Minibinder design against a Pseudomonadota polyketide cyclase

The starting design was a 77-residue minibinder built around two helices, with no reliably predicted position on its target, a polyketide cyclase from Pseudomonadota. All structures and binding changes here were computed from modelled interfaces, and none was measured.

Target sequence: MATIWWEQAVAVPAAVAWAALRRVDRAQVLFSPVLVDGCMHGDIRELVFANGLQVKERIVSVDEQKRRVAYSAQGAPFEHHSASMQVVEDTRGGCRLIWVSDFLPDTLEEAVRPLVIEGAAAFAANLEAGHSLD

Starting binder: NRYSPEELLEIQKESLKKSLRFYRKRLAEAKARGDEEKARRVEDAIVFIFEESYKGMRKLGFSDEEIEAVFREVRAS

The two are predicted to dock like this:
Amino acid sequence: MATIWWEQAVAVPAAVAWAALRRVDRAQVLFSPVLVDGCMHGDIRELVFANGLQVKERIVSVDEQKRRVAYSAQGAPFEHHSASMQVVEDTRGGCRLIWVSDFLPDTLEEAVRPLVIEGAAAFAANLEAGHSLD
Amino acid sequence: NRYSPEELLEIQKESLKKSLRFYRKRLAEAKARGDEEKARRVEDAIVFIFEESYKGMRKLGFSDEEIEAVFREVRAS
Repeated sequence: MATIWWEQAVAVPAAVAWAALRRVDRAQVLFSPVLVDGCMHGDIRELVFANGLQVKERIVSVDEQKRRVAYSAQGAPFEHHSASMQVVEDTRGGCRLIWVSDFLPDTLEEAVRPLVIEGAAAFAANLEAGHSLD
Repeated sequence: NRYSPEELLEIQKESLKKSLRFYRKRLAEAKARGDEEKARRVEDAIVFIFEESYKGMRKLGFSDEEIEAVFREVRAS
């Protein structure tokens, strides 16, 4: 069984980061250039990664109080996938993105890890640069 | 789309090079500590990423010849 837990410092207020993260249909912009395309139909977003990987993700929850998005990648290669991204205040200023991904089979861990690390860095870079999601 | 076909090929190529650098580092770390199971998992992840990249590039309309050229350059990097 595999869990990836990654925390990324982001040099913007938590409210700013949440305003971007909660727009789940614009992840392809927020996580650019790790994501290069995306669209959303109902509660399913379809995403294209720079490395060619294509996934469908069900948005499970957008929690305004916790500033947390929960989602699940659908279908192969995952037997099971549950993940969340949460923005929390940082006591040293700015905020932190907490990204947790739980999945089976655990043989996918090394394939998924760099996508989380690079995605978190892209999230921070885009917000710190002030890029519009429109 | 935000990217031309030529831009997408360069983006795919650079993404795969970055991934391969990441895996090579993790493979070296695993071997240095004698962790053969981790080393095998990293090797399997490399195979998986190239397989998924191939499928994704085909869906984006690239030919087998274009994909193979990218993979050759990436593996040589």

Each variant was made from the reference, the best design up to that point, and compared with it. All edits were in the binder.

Variant 1. Ser19Tyr gave a large predicted gain. The complex now had a defined pose, with the helix 1 tyrosine against target Asn51, Pro114, Leu115 and Glu118 and hydrogen bonded to Glu118. Its ring probably anchored the binder by bridging a target loop and helix, beyond the reach of serine. This became the reference.

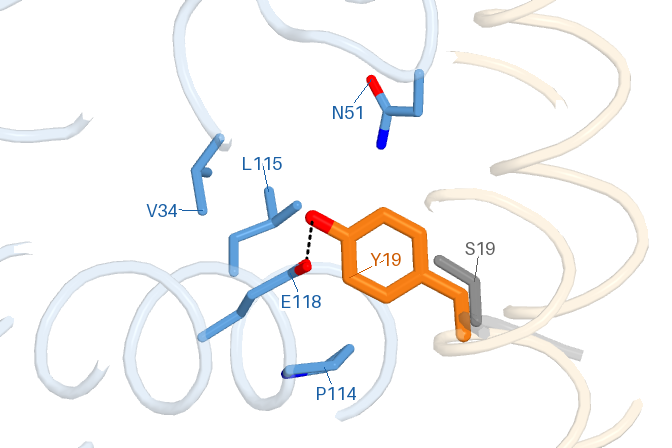
Ser19Tyr near target Asn51, Pro114, Leu115 and Glu118, with the old side chain gray, the new one orange and target residues blue. Here and below, any dashes link polar atoms that lie close in one sampled model; the text follows the consensus of the predictions, so the two can differ.

Variant 2. Ser53Asn was predicted to impair binding. The helix 2 serine had hydrogen bonded to the backbone of target Asn51, whereas asparagine only rested against that residue. Binder Ser15 and Leu16 also lost their packing there, suggesting that the larger side chain disturbed the fit around this loop.

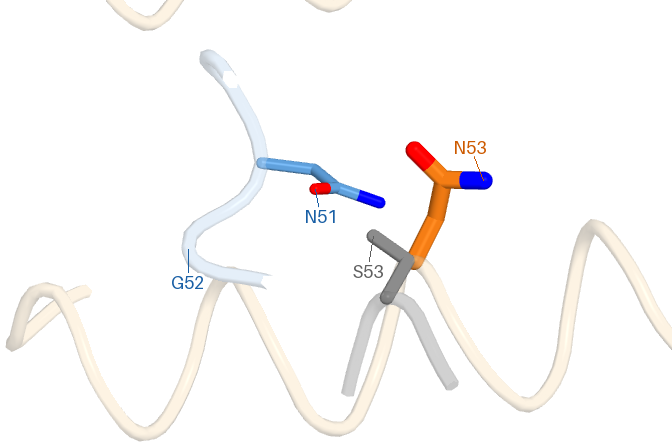
Ser53Asn beside target Asn51 and Gly52.

Variant 3. With Tyr19Glu + Lys38Glu, predicted binding was weaker. Glu19 hydrogen bonded to target Asn51 but gave up the ring's contacts with the target helix and put a negative charge near Glu118. Glu38, in helix 2, lost the lysine's salt bridge to target Glu110. Either acid could have been unfavorable beside these glutamates.

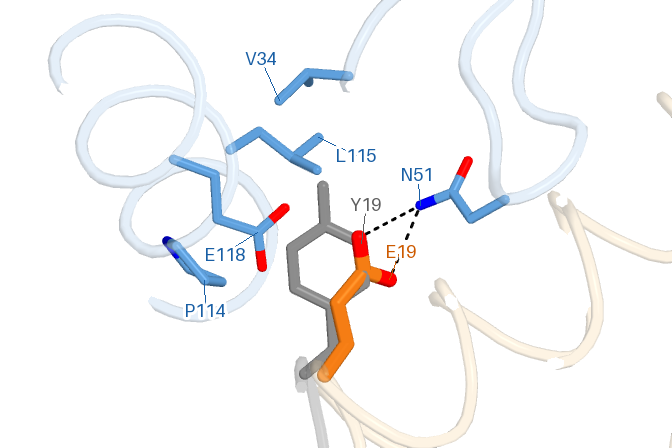
Tyr19Glu with target Asn51, Pro114, Leu115 and Glu118.

Variant 4. Arg26Asn + Ala45Val + Lys59Leu was predicted to be strongly deleterious, and no dependable pose remained. In the reference, Arg26 had paired with target Glu110, Ala45 had sat against Glu110 and Ala111, and Lys59 had lain on Gln54. Branched valine may have crowded the alanine's site, but the edits could not be separated.

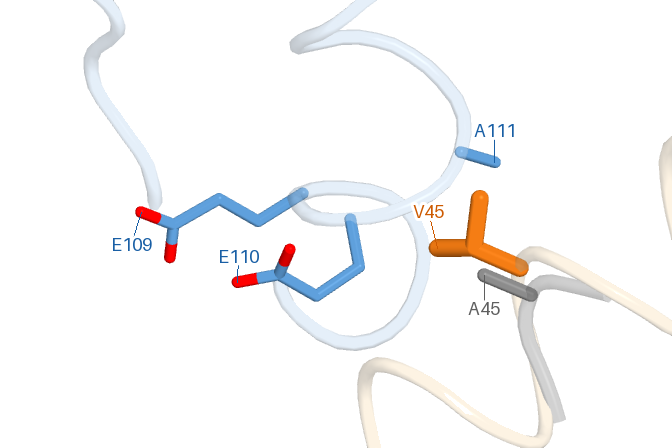
Ala45Val laid onto the reference pose, near target Glu109, Glu110 and Ala111.

Variant 5. Leu8Val + Tyr19Leu brought a large predicted loss. Val8, in helix 1, gave up a faint contact with target Val36. Leu19 kept only target Asn51 of the tyrosine's partners, and binder Lys18 lost its salt bridge to target Glu118. Removing the ring and its hydroxyl seemed the likelier cause.

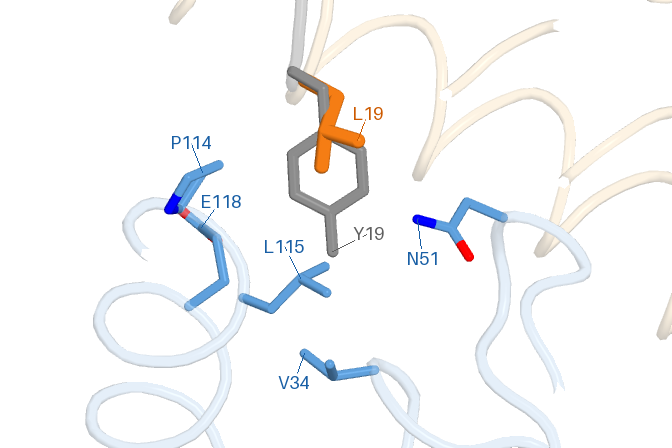
Tyr19Leu among target Asn51, Pro114, Leu115 and Glu118.

Variant 6. Tyr19Leu + Tyr23Asn was predicted to destabilize the complex greatly. This time leucine reached target Asn51, Pro114 and Leu115, though still not Glu118. Tyr23, one helical turn along, had covered target Glu110 and Pro114 and hydrogen bonded to the Glu110 backbone, while asparagine merely grazed Glu110. Nonpolar contact at position 19 was apparently not enough with both tyrosines gone.

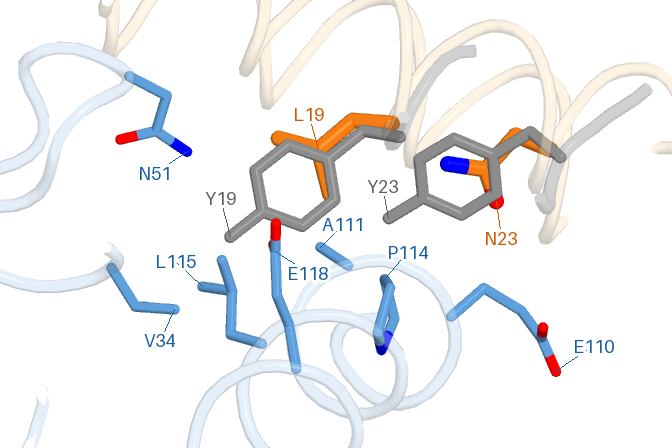
Tyr19Leu + Tyr23Asn facing target Asn51, Glu110, Pro114, Leu115 and Glu118.

Variant 7. Tyr3His + Arg41Lys + Ser53Ile produced a predicted loss. His3, in the N-terminal loop, made less contact with target Val36, and Lys41 lacked the arginine's salt bridge to target Asp106. Ile53 packed against target Asn51 and Leu53 but could not make the serine's hydrogen bond. The result was consistent with a preference for serine, although all three edits removed something.

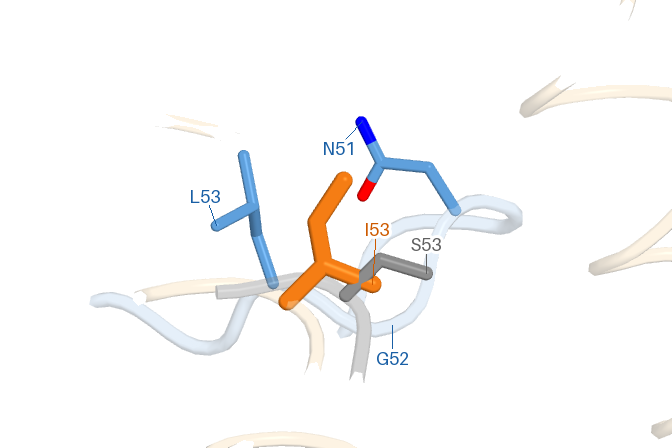
Ser53Ile next to target Asn51, Gly52 and Leu53.

Variant 8. Arg26Lys + Val42Leu was predicted to be neutral, and the reference was kept. Lys26 lost the salt bridge to target Glu110, but also escaped the like charge of target Arg113, so the effects may have offset each other. In helix 2, Leu42 lay against Glu110 as valine had.

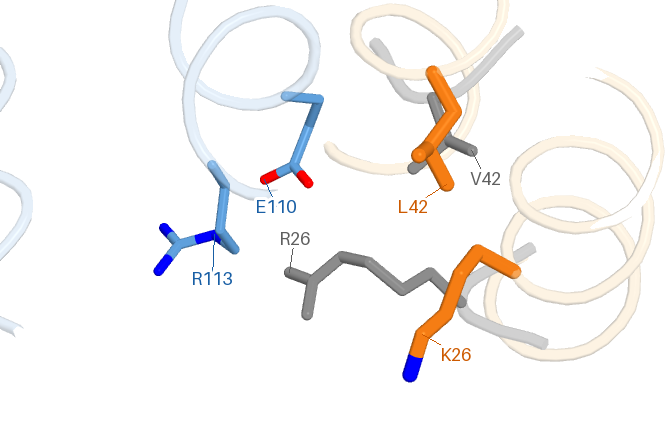
Arg26Lys + Val42Leu near target Glu110 and Arg113.

Variant 9. Phe48Pro made predicted binding much weaker. The phenylalanine had occupied a nonpolar patch formed by target Pro77, Leu108 and Ala111, and proline made no lasting contact there. Proline also lacks the backbone NH needed within a helix, so it may have distorted helix 2.

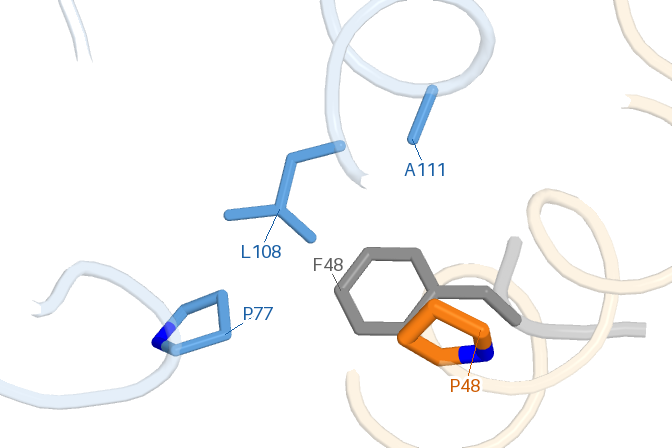
Phe48Pro opposite target Pro77, Leu108 and Ala111.

Variant 10. Glu52Ile left predicted binding essentially unchanged and was not carried forward. Isoleucine added target Asn51 and Gly52 to the glutamate's contact with target Leu53. Among other shifts, binder Gly56 lost its backbone hydrogen bond to target Gln54, so the extra packing may have come at a price.

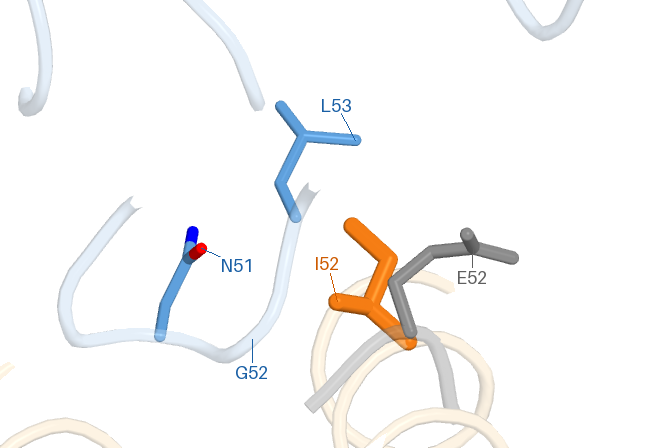
Glu52Ile against target Asn51, Gly52 and Leu53.

Variant 11. Gln12His + Leu60Tyr was predicted to improve binding greatly. In helix 1, glutamine had only brushed target Ala50 and Gly52, whereas histidine hydrogen bonded to the backbone of both and packed against Gly52. Tyr60 traded the leucine's contact with target Val48 for a light touch on Gln54. The histidine's grip on the loop looked the better explanation, though neither edit was tested alone. Both entered the reference.

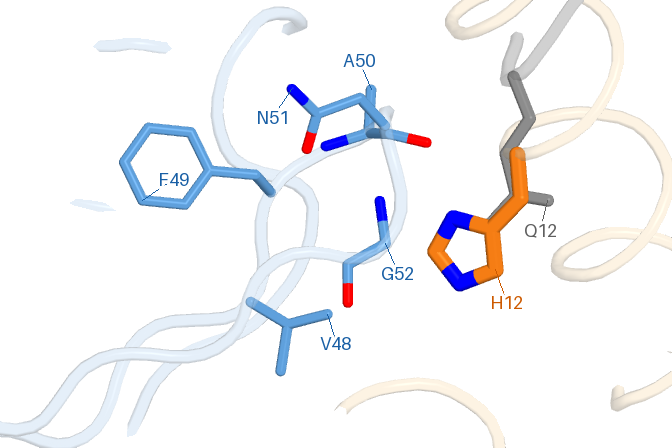
Gln12His beside target Phe49, Ala50, Asn51 and Gly52.

Variant 12. Ile11Phe + His12Leu + Phe22Glu gave a large predicted loss. Phe11 contacted target Val36 instead of Ala50, and Leu12 lay against target Asn51 without the histidine's backbone hydrogen bonds. Glu22 lost the aromatic contact with target Pro114. Helix 1 had probably loosened at both the loop and the target helix.

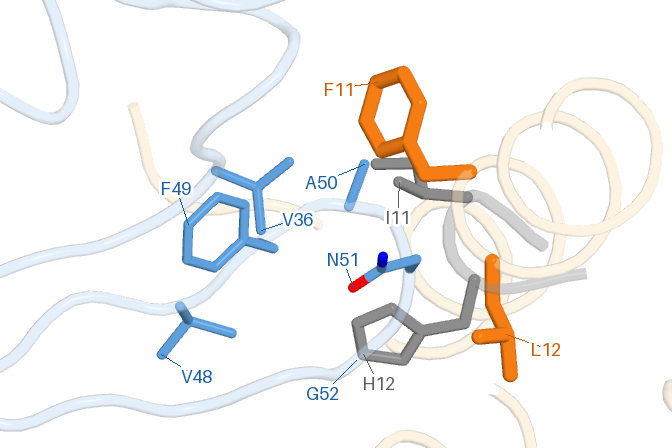
Ile11Phe + His12Leu near target Val36, Ala50, Asn51 and Gly52.

Variant 13. Ala45Gly was predicted to be deleterious. The alanine methyl had fitted against target Glu110 and Ala111, while glycine scarcely reached Ala111. The loss could reflect a small gap at the interface, glycine's poor helix propensity, or both.

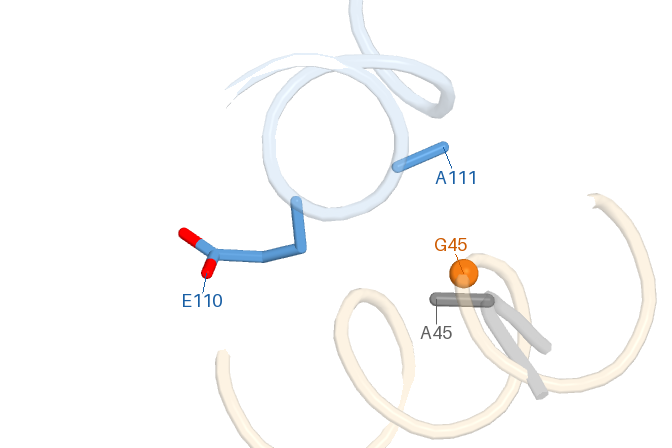
Ala45Gly facing target Glu110 and Ala111.

Variant 14. Phe48Leu had little effect on predicted binding, so phenylalanine stayed. Leucine kept target Pro77 but lost Leu108 and Ala111. Set beside the proline result, this suggested that a helix-compatible nonpolar side chain was sufficient here.

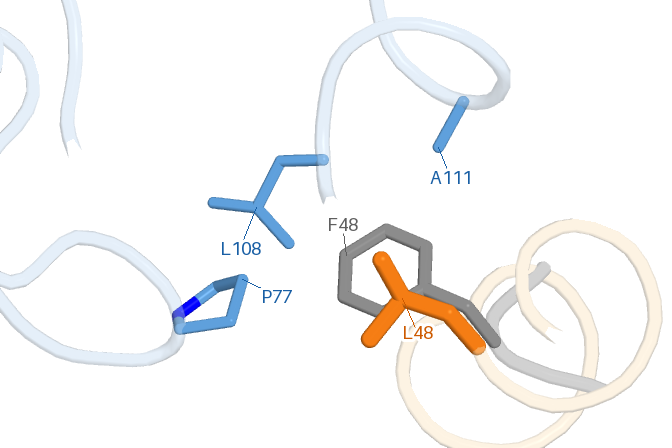
Phe48Leu with target Pro77, Leu108 and Ala111.

Variant 15. Ser15Asn + Arg26Lys + Ala45Val was predicted to impair binding severely, leaving the binder's placement uncertain. Ser15 had nestled against target Ala50 and Asn51, hydrogen bonding to the Asn51 backbone. Since Arg26Lys had been tolerated in variant 8, crowding at position 15 or 45 was more plausible than loss of the Glu110 salt bridge. Ala45Val had also been present when variant 4 lost its pose.

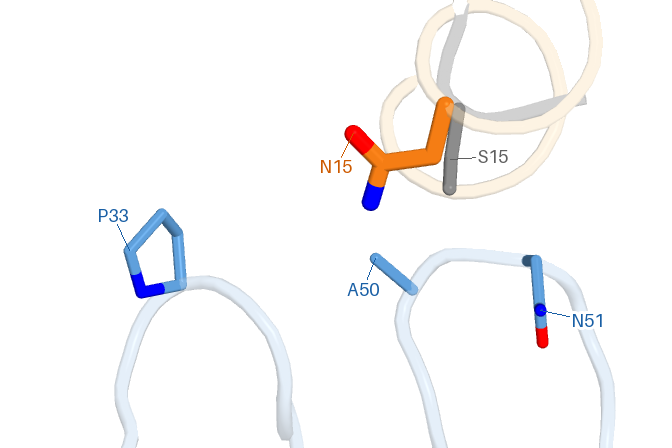
Ser15Asn laid onto the reference pose, near target Pro33, Ala50 and Asn51.

Variant 16. Arg26Leu + Lys59Ala was neutral in predicted binding and was not kept. Leu26 lost the salt bridge to target Glu110, but binder Arg41 formed new ones with Glu109 and Glu110, perhaps compensating. Ala59 had less contact with target Gln54 but removed a positive charge near target Lys56.

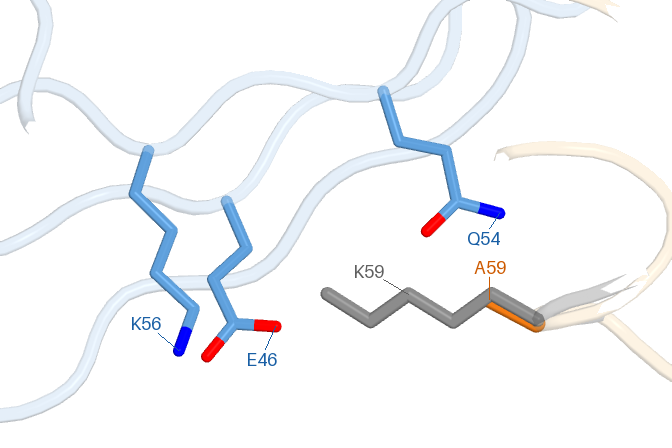
Lys59Ala near target Glu46, Gln54 and Lys56.

Variant 17. With Arg26Lys + Met57Tyr + Lys59Leu, predicted binding was far weaker. Lys26 and Leu59 only skimmed target Glu110 and Gln54, respectively. Tyr57 pressed against target Gly52, which methionine had hardly touched. The pose shifted and binder His12 lost its hold on Gly52, possibly because the bulky ring competed for that space.

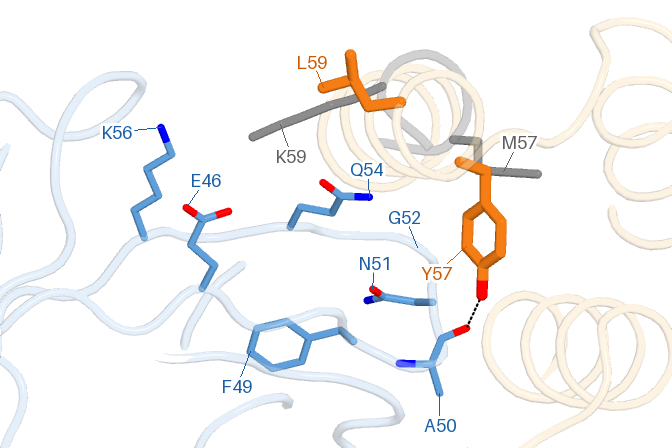
Met57Tyr + Lys59Leu beside target Gly52, Gln54 and Lys56.

Variant 18. Asn1Ser + Ile49Leu + Lys59Asn was predicted to be beneficial. Ser1 picked up a marginal contact with target Asp37, and Leu49 packed against target Asn51 where isoleucine had met Leu53. Asn59 kept the contact with target Gln54, added a hydrogen bond to it and removed the like charge near target Lys56. That offered a reasonable explanation, but no edit was isolated. All three were carried forward.

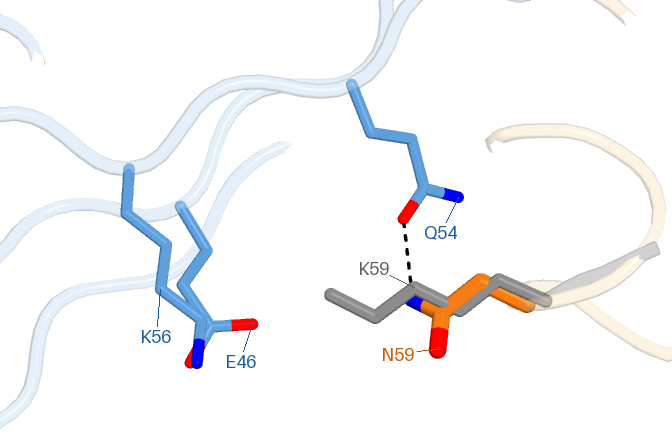
Lys59Asn with target Glu46, Gln54 and Lys56.

Variant 19. Ser15Thr + Tyr23Ser was predicted to destabilize the complex markedly. Threonine still touched target Ala50 but, despite its hydroxyl, lost the hydrogen bond and packing at Asn51. Ser23 retained none of the tyrosine's contacts with target Glu110 and Pro114. Binder His12, Leu16 and Leu49 also lost packing on the loop, which new contacts from binder Phe22 and Arg26 apparently could not offset.

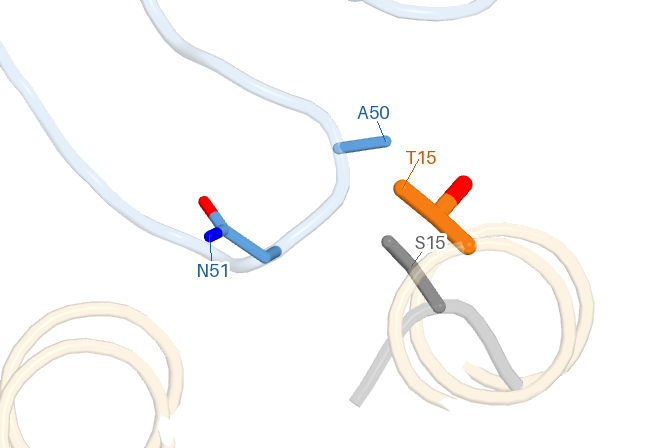
Ser15Thr next to target Ala50 and Asn51.

The best design was variant 18, carrying Asn1Ser + Gln12His + Ser19Tyr + Ile49Leu + Lys59Asn + Leu60Tyr. It had a confidently modelled interface and much stronger predicted binding than the start.

Final binder: SRYSPEELLEIHKESLKKYLRFYRKRLAEAKARGDEEKARRVEDAIVFLFEESYKGMRNYGFSDEEIEAVFREVRAS

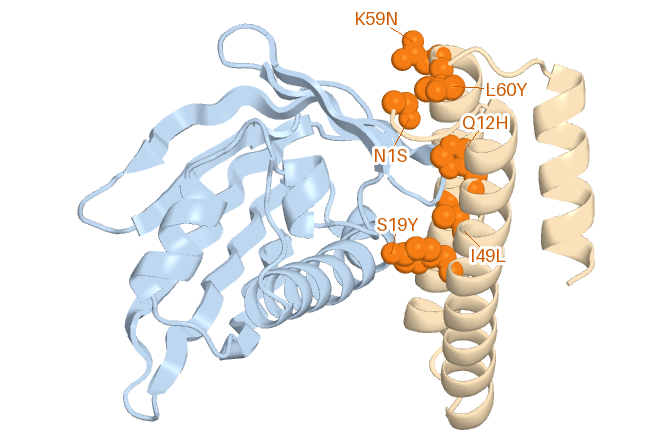
The final complex, with the target pale blue, the binder pale orange and side chains that differ from the start as orange spheres.

The predictions favored a binder that held both the target's Ala50–Gly52 region and its Asp106–Glu118 helix. Binder Tyr19 bridged them and was the clearest single gain, with Phe22 and Tyr23 extending the aromatic cover over target Pro114. The loop was best served by hydrogen bonds to its backbone, from binder His12 and the small Ser15 and Ser53. In helix 2, the favored side chains were alanine at 45, phenylalanine or leucine at 48, and an uncharged polar asparagine at 59, facing target Gln54. Basic residues complemented the target's acids, although Arg26 appeared dispensable.

The predictions argued against proline at binder position 48, glycine at 45 and asparagine at 53. With less certainty, because the edits came in groups, they also disfavored replacing His12, Tyr19 or Tyr23, adding bulk at binder positions 15, 45 or 57, and placing acids beside target Glu110 or Glu118.